# Shaping a minibinder against a DUF86 protein

An arginine stands out on this face of the target, a DUF86 domain-containing protein from Pseudomonadota. Three glutamates of the starting 91-residue minibinder gather around it, while the binder's first helix lies along a neighbouring hydrophobic surface. All structures and binding effects described here are computed predictions, not experimental findings.

Target sequence: MSTDRAPAHLADMLGFSEELQSLVVGLSPTEFQSQRVLCLAVEKLFINLGEAAARMGDSNVQFPQIPWRQIIGLRNILAHGYEQVAHEILYQTIVQELPALSESLRVALQVRVHGSTVSGSL

Starting binder: SEEIRALSRENVEFWRRVLLAYVEKMVENIPSLKRQLEVLQSFINILEKQLKEAEEEGHEAEKEEIEVMKILIKELKELYERVKRRYEASQ

The two are predicted to dock like this:
């Protein structure tokens, strides 16, 4: 049968999500916003996250708890390169939303690679 | 299952707020009201294209995402109209 690419895309998304989180650890919103190279890295990583989400294609229907279209939508907005980027909102998204996204991605990756939940029977 | 769909709705709703807040904040920082309208129209066009593509794919599991995308687009159009009224008042 053909190679299943969904685990690779889920792993990419998880990696980008965790890298985003690591980039802001210990920084206030003001400290983050003052670091231009870091802000640019965060923009690129959100774009990469959305590209990996788009590559899931029809496989995304298995994991409806992940907001695929919204993640892709953010990528589309960021990729259009407007002069005013809302880095404050990107920071808030990282600290408030990405931990839960990472957990959802870990579960999805386990389900896709190893089957159903570890409890399995109930 | 119903539990998974409830989590999907909550997650999609949170991310809708992220997208709306992002666009609102970004546009607010643009000094020209006329340029604010141009940028808002561009984002609305981008999201409408994304919505149309999602509707053509037609997956039942994406129903909540599609509905939330419609709400987001409506909210951005309402923002557009508010900015338009300010622009017209400034002429």
């Amino acid at each position: 049968m053909s190679t299943d690419r969904a685990p690779a895309h889920l792993a990419d998304m998880l990696g980008f999500s965790e890298e985003l989180q690591s980039l802001v650890v210990g920084l206030s919103p003001t400290e983050f916003q003052s670091q231009r190279v870091l802000c640019l890295a965060v923009e690129k990583l959100f774009i990469n996250l959305g590209e990996a989400a788009a590559r899931m294609g029809d496989s995304n229907v298995q994991f409806p708890q992940i907001p695929w279209r919204q993640i892709i939508g953010l990528r589309n907005i960021l990729a259009h390169g407007y002069e005013q980027v809302a880095h404050e909102i990107l920071y808030q998204t990282i600290v408030q939303e990405l931990p839960a996204l990472s957990e959802s991605l870990r579960v999805a990756l386990q389900v896709r690679v190893h089957g159903s939940t570890v409890s399995g029977s109930l | 299952s119903e539990e998974i769909r409830a989590l999907s709705r909550e997650n999609v709703e949170f991310w809708r707020r992220v997208l709306l807040a992002y666009v609102e904040k970004m546009v607010e920082n643009i000094p020209s009201l006329k340029r604010q309208l141009e940028v808002l129209q561009s984002f609305i066009n981008i999201l409408e294209k994304q919505l149309k593509e999602a509707e053509e794919e037609g997956h039942e599991a994406e129903k909540e995402e599609i509905e939330v995308m419609k709400i987001l687009i409506k909210e951005l159009k309402e923002l557009y109209e508010r900015v338009k009224r300010r622009y017209e008042a400034s002429q």

Each variant alters the working design, meaning the best binder so far.

## Helix 1 and the surroundings of target Arg69

With tyrosine in place of Asn11, predicted binding is weaker. This helix 1 asparagine hydrogen-bonds to the backbone of target Gln65 and rests against Pro67. A bulky ring may not reproduce that fit, although the variant yields no reliable bound structure to check.

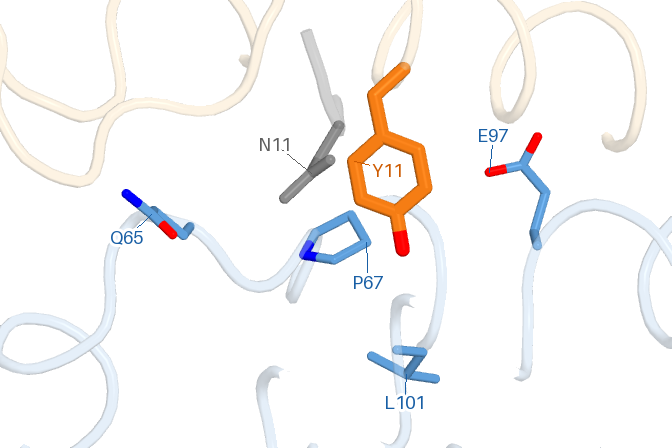
Tyrosine in place of Asn11 near target Gln65 and Pro67, with the old side chain gray, the new one orange and target residues blue. Only one of the repeated predictions is pictured each time, with dashes for its possible hydrogen bonds; only those that persist from model to model count as bonds in the text.

Combining tyrosine in place of Asn11, valine in place of Ala61 and phenylalanine in place of Glu65 also underperforms in silico. Binder Ala61 originally touches target Val61, and Glu65 hydrogen-bonds to the backbone of target Trp68 and Arg69. A phenylalanine side chain cannot make those bonds, but the new contacts are uncertain.

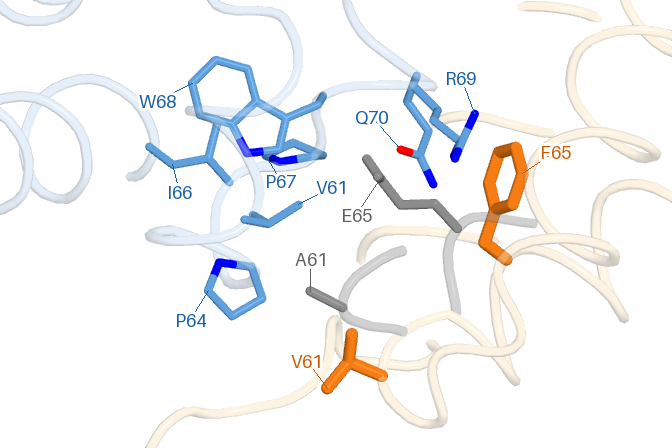
Phenylalanine in place of Glu65 and valine in place of Ala61, near target Val61, Trp68 and Arg69.

Tyrosine in place of Ser8, phenylalanine in place of Ala21 and histidine in place of Tyr22 make predicted binding far weaker. Ser8 normally bonds to the backbone of target Pro64, while Tyr22 covers a hydrophobic patch including target Ile77, Leu78 and Leu90. Polar histidine may suit that patch poorly, though no dependable complex emerges and no substitution is isolated.

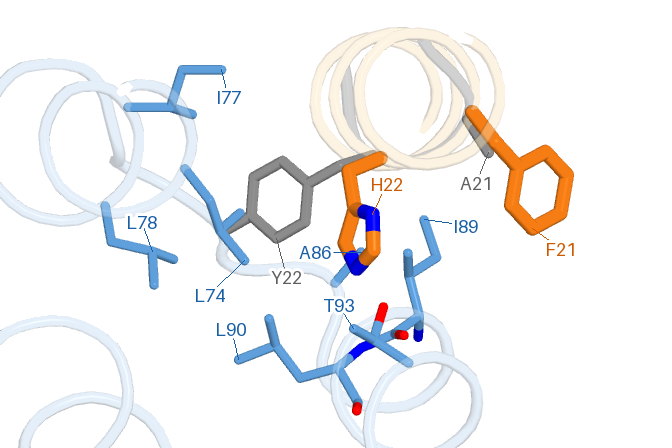
Histidine in place of Tyr22 and phenylalanine in place of Ala21, near target Ile77, Ile89 and Leu90.

A variant with alanine in place of Leu19, tyrosine in place of Ala21 and lysine in place of Glu62 underperforms badly in silico. Its placement is unresolved. It plausibly gives up Leu19's packing against target Gln70 and Leu74, and trades Glu62's salt bridge with target Arg69 for repulsion.

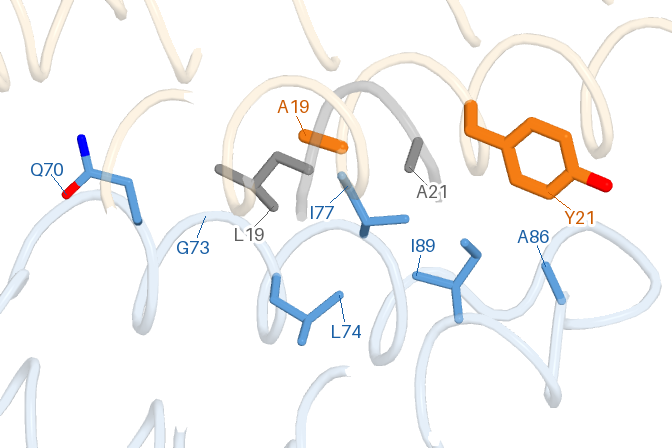
Alanine in place of Leu19 and tyrosine in place of Ala21, near target Gln70, Leu74 and Ile89.

## The margins of helix 1

Histidine in place of Asn29 leaves predicted binding about the same. Both polar side chains lean on target Gln84, and the working design keeps its asparagine.

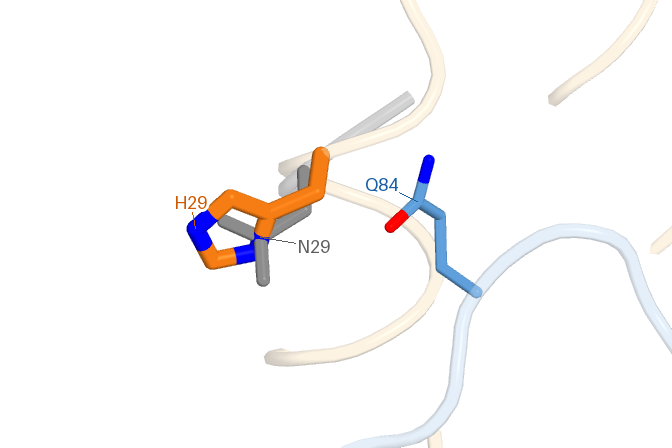
Histidine in place of Asn29, beside target Gln84.

Tryptophan in place of Ala21 underperforms in silico. The alanine only grazes target Ile89, which can look like room to grow. The variant cannot be placed with confidence, but the result suggests that a large ring is awkward here.

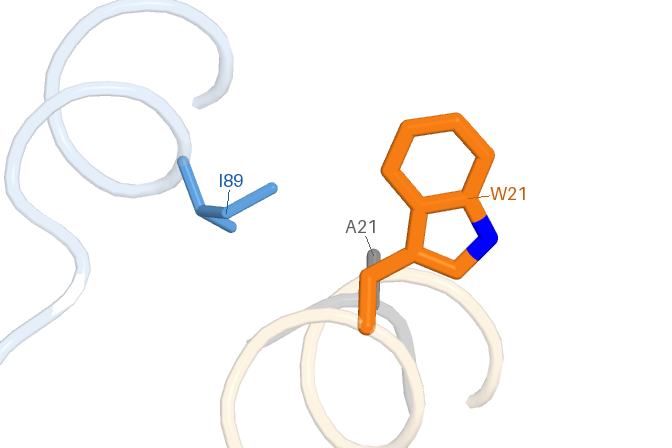
Tryptophan in place of Ala21, beside target Ile89.

With arginine in place of Phe14, predicted binding is far stronger. Phenylalanine sets a nonpolar ring against the charged target Glu97, whereas arginine keeps the contact and adds a salt bridge. Binder Trp15 also gains contact with Glu97, and Ser42 bonds to target His80. The benefit could come from adding the charge or from removing the ring. This variant becomes the working design.

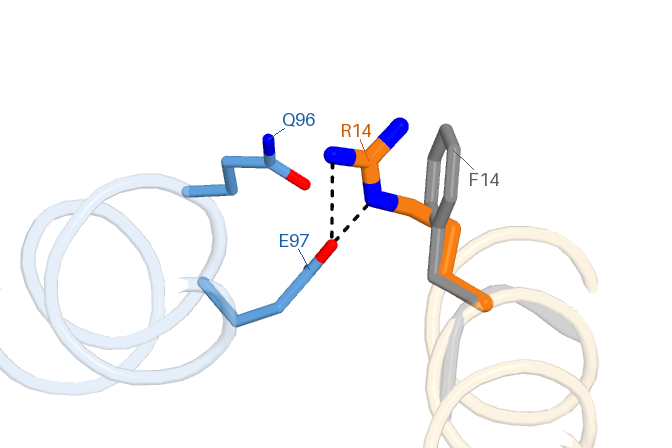
Arginine in place of Phe14, beside target Gln96 and Glu97.

## Across the faces of helices 1 and 2

Glycine in place of Gln50 makes little difference in silico and is not kept. The helix 2 glutamine's hydrogen bonds to target Asn76 and the Arg69 backbone disappear. Binder Glu65 and Met69 pick up contacts with target Gln70, which may compensate.

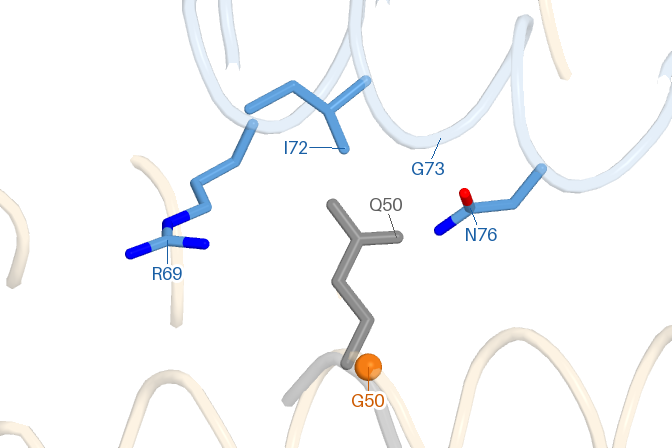
Glycine in place of Gln50, near target Arg69 and Asn76.

Together, tyrosine in place of Asn11, histidine in place of Trp15 and leucine in place of Glu57 give much weaker predicted binding. In the working design, Trp15 spreads over target residues including Pro67, Ile71 and Leu98, and Glu57 pairs with target Arg69. No trustworthy structure results, but a smaller ring and a lost charge probably add to the cost already seen for Tyr11.

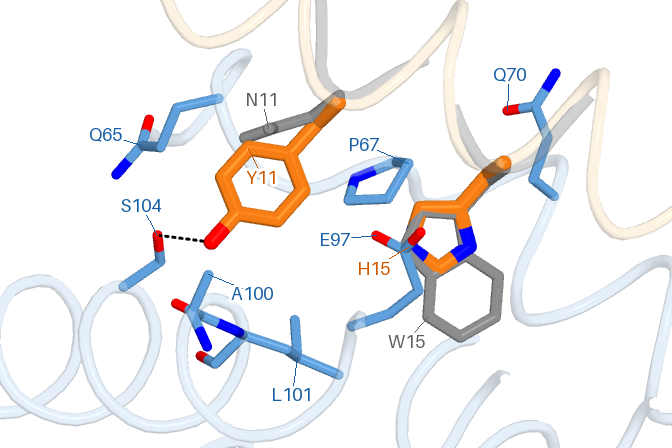
Histidine in place of Trp15 and tyrosine in place of Asn11, near target Gln65, Pro67 and Glu97.

Threonine in place of Asn11, serine in place of Val12 and tryptophan in place of Met26 underperform in silico. The tryptophan extends methionine's contact with target Gln84 to Tyr82 and Val85. However, threonine loses the backbone bond to target Gln65, and serine scarcely reaches Pro67, where valine packed. These losses may outweigh the added surface.

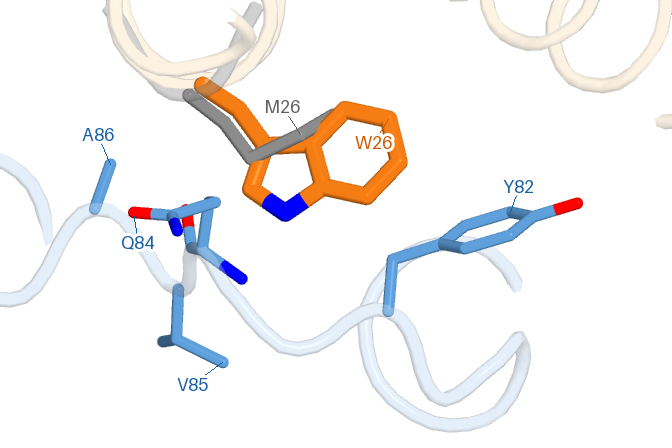
Tryptophan in place of Met26, near target Tyr82, Gln84 and Val85.

With tryptophan in place of both Ala21 and Ser42, plus serine in place of Met69, predicted binding is far weaker. Trp21 meets target Ile89 and Gln92, and Trp42 exchanges a hydrogen bond to target His80 for packing against Ile77 and His80. Ser69 largely lets go of target Arg69. Salt bridges to target Glu83 and Glu88 also vanish, suggesting that the added bulk disturbs the wider fit.

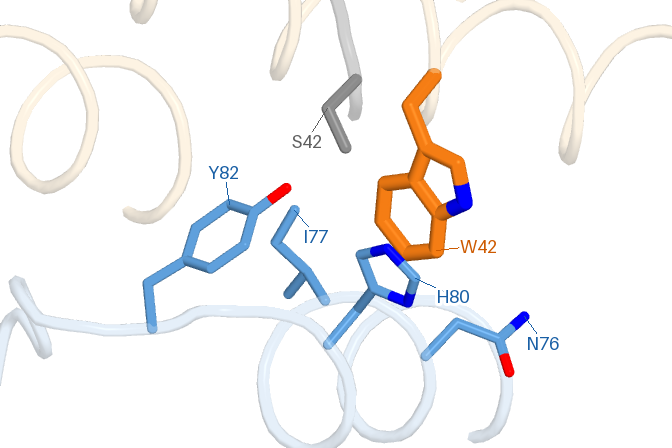
Tryptophan in place of Ser42, near target Ile77 and His80.

Phenylalanine in place of Tyr22, alanine in place of Gln50 and tryptophan in place of His59 underperform by a wide margin in silico. Phenylalanine preserves the hydrophobic packing but lacks the hydroxyl that bonds to the backbone of target Ala86. Gln50's hydrogen bonds go too, as does the one from His59 to target Asp58. Since glycine is tolerated at position 50, the other substitutions, or the combined losses, are likelier causes.

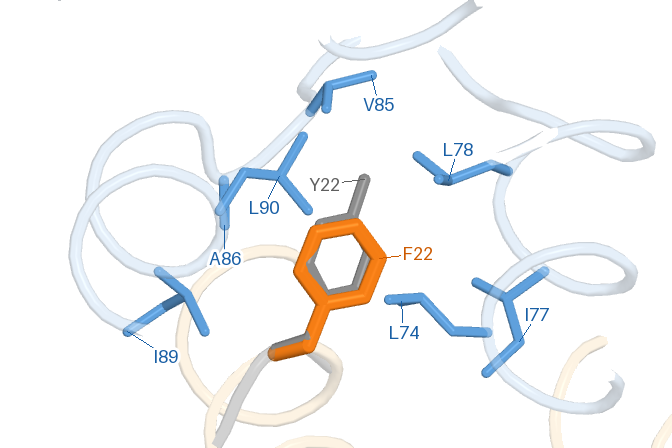
Phenylalanine in place of Tyr22, near target Leu78, Ala86 and Leu90.

## The target's polar rim

Tyrosine in place of Arg35 performs on a par with the working design in silico and is set aside. This helix 2 position trades a salt bridge with target Glu83 for contact with Tyr82, apparently an even exchange.

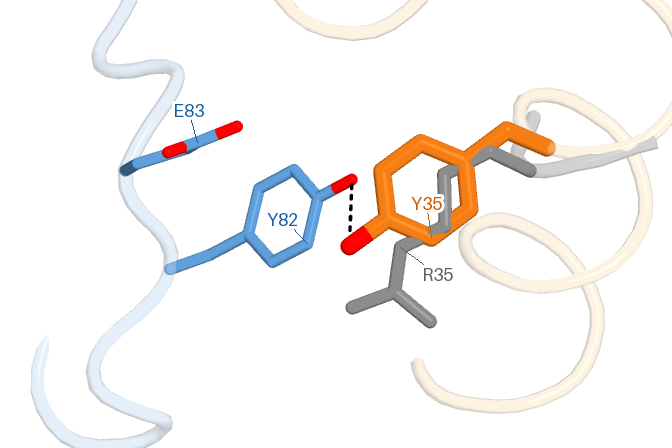
Tyrosine in place of Arg35, beside target Tyr82 and Glu83.

With alanine in place of Arg14, predicted binding is essentially unchanged. Alanine hardly reaches target Glu97, and both the salt bridge and Ser42's bond to target His80 are lost. The earlier gain therefore seems to owe more to removing phenylalanine than to pairing charges. Arg14 stays in the working design.

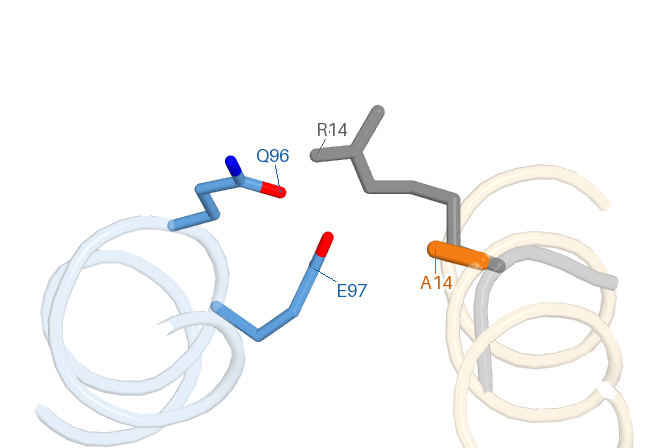
Alanine in place of Arg14, beside target Gln96 and Glu97.

Valine in place of both Leu7 and Ile30, with arginine in place of Gln50, makes predicted binding much weaker. The shorter valines withdraw from target Gln65 and Gln84, respectively. Arginine loses glutamine's hydrogen bonds and brings a positive charge near target Arg69, a possible penalty that glycine would avoid.

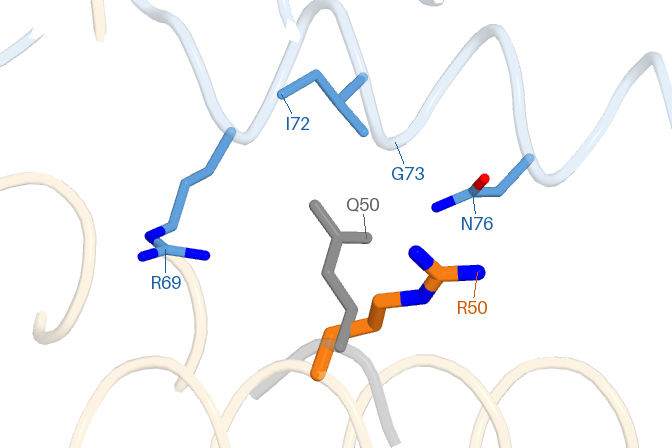
Arginine in place of Gln50, near target Arg69 and Asn76.

Leucine in place of Arg14 underperforms in silico. It loses the same bonds as alanine and likewise only brushes target Glu97, so contacts do not explain the difference. One reading fits all four residues tried here: a sizeable nonpolar group is unwelcome beside a carboxylate that needs water or a polar partner.

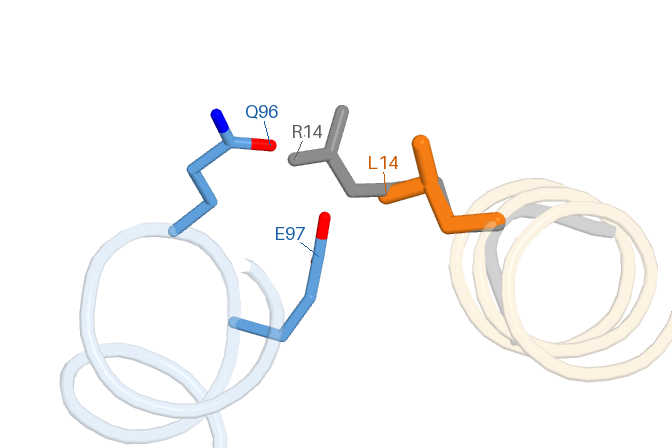
Leucine in place of Arg14, beside target Gln96 and Glu97.

For lysine in place of Arg16, with valine in place of both Lys25 and Ile30, predicted binding holds level. Position 16 remains marginal to target Gln70, and Val30 keeps contact with target Gln84. Val25 still sits against target Ala86 and Ile89 but forfeits the salt bridge to Glu88, which appears dispensable. None of these substitutions is carried forward.

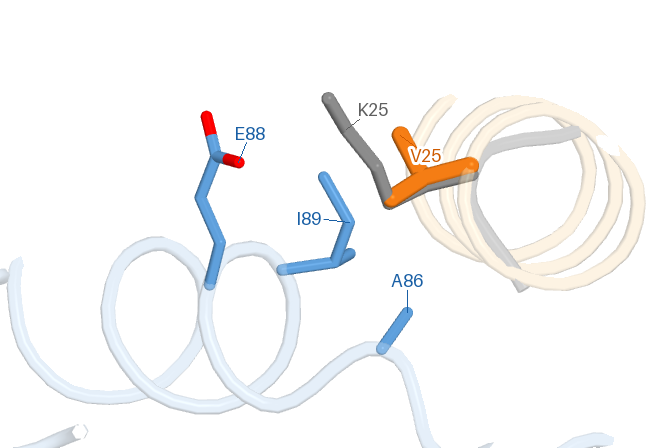
Valine in place of Lys25, near target Ala86, Glu88 and Ile89.

## The target's Pro64 loop and hydrophobic patch

Alanine in place of both Ser8 and Val12, with glutamine in place of Glu65, outperforms the working design in silico. The alanines loosen contact with target Pro64 and Pro67, and binder Tyr22 leaves target Leu74. On helix 3, however, the new glutamine keeps the backbone bonds to target Trp68 and Arg69 and adds others to Pro64 and Ile66. Unlike a carboxylate, an amide can donate hydrogen bonds to backbone carbonyls. That is a plausible source of the gain, though glutamine is not tested alone. All three substitutions are carried forward.

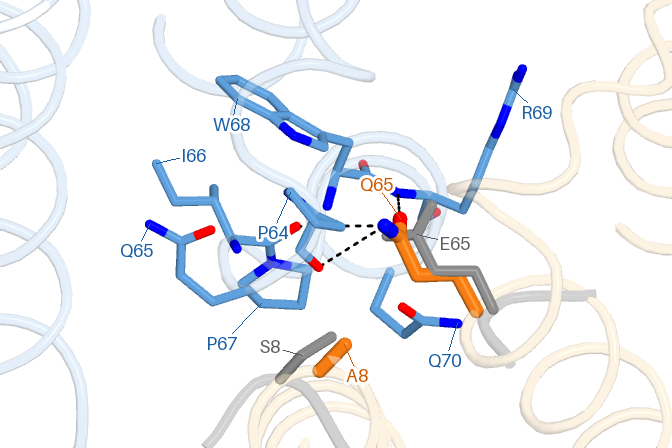
Glutamine in place of Glu65 and alanine in place of Ser8, along target Pro64 to Gln70.

Leucine in place of Tyr22 produces no appreciable change in predicted binding and is not adopted. Of tyrosine's broad patch, leucine retains only target Ala86 and Ile89. Binder Met26 shifts onto target Val85 and Gln50 bonds to target Asn76, perhaps offsetting the loss.

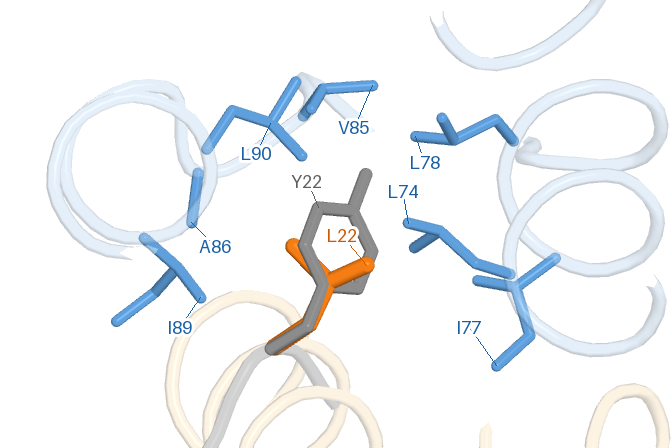
Leucine in place of Tyr22, near target Ile77, Ala86 and Ile89.

## The interface as a whole

The best design overall carries Ala8, Ala12, Arg14 and Gln65, and its predicted binding is far stronger than that of the starting binder.

Final binder: SEEIRALARENAERWRRVLLAYVEKMVENIPSLKRQLEVLQSFINILEKQLKEAEEEGHEAEKEQIEVMKILIKELKELYERVKRRYEASQ

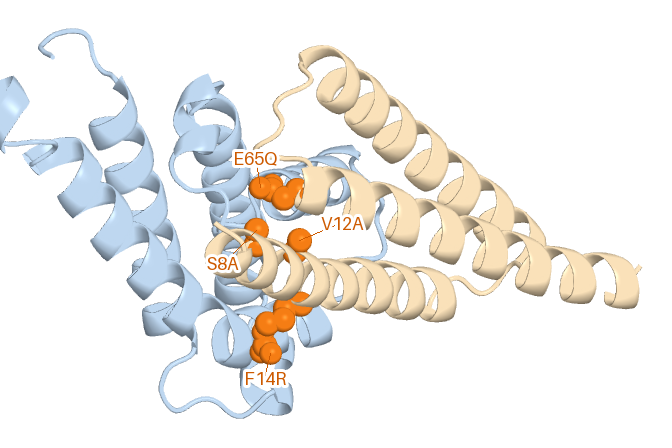
The final complex, with the target pale blue, the binder pale orange and side chains that differ from the start as orange spheres.

The predictions favor a hydrophobic stripe on binder helix 1, made of Trp15, Leu19 and either tyrosine or leucine at position 22, although support for the first two comes only from combined substitutions. They also favor amides at binder positions 11 and 65, where hydrogen bonds can reach the backbone of the target loop. Around target Arg69, the best design retains the acidic Glu57 and Glu62, and both variants that bring a positive charge nearby fare poorly.

Beside target Glu97, the predictions favor arginine or alanine at binder position 14 over leucine or phenylalanine. They argue against large rings at positions 11 and 21, while individual salt bridges on the rim appear optional.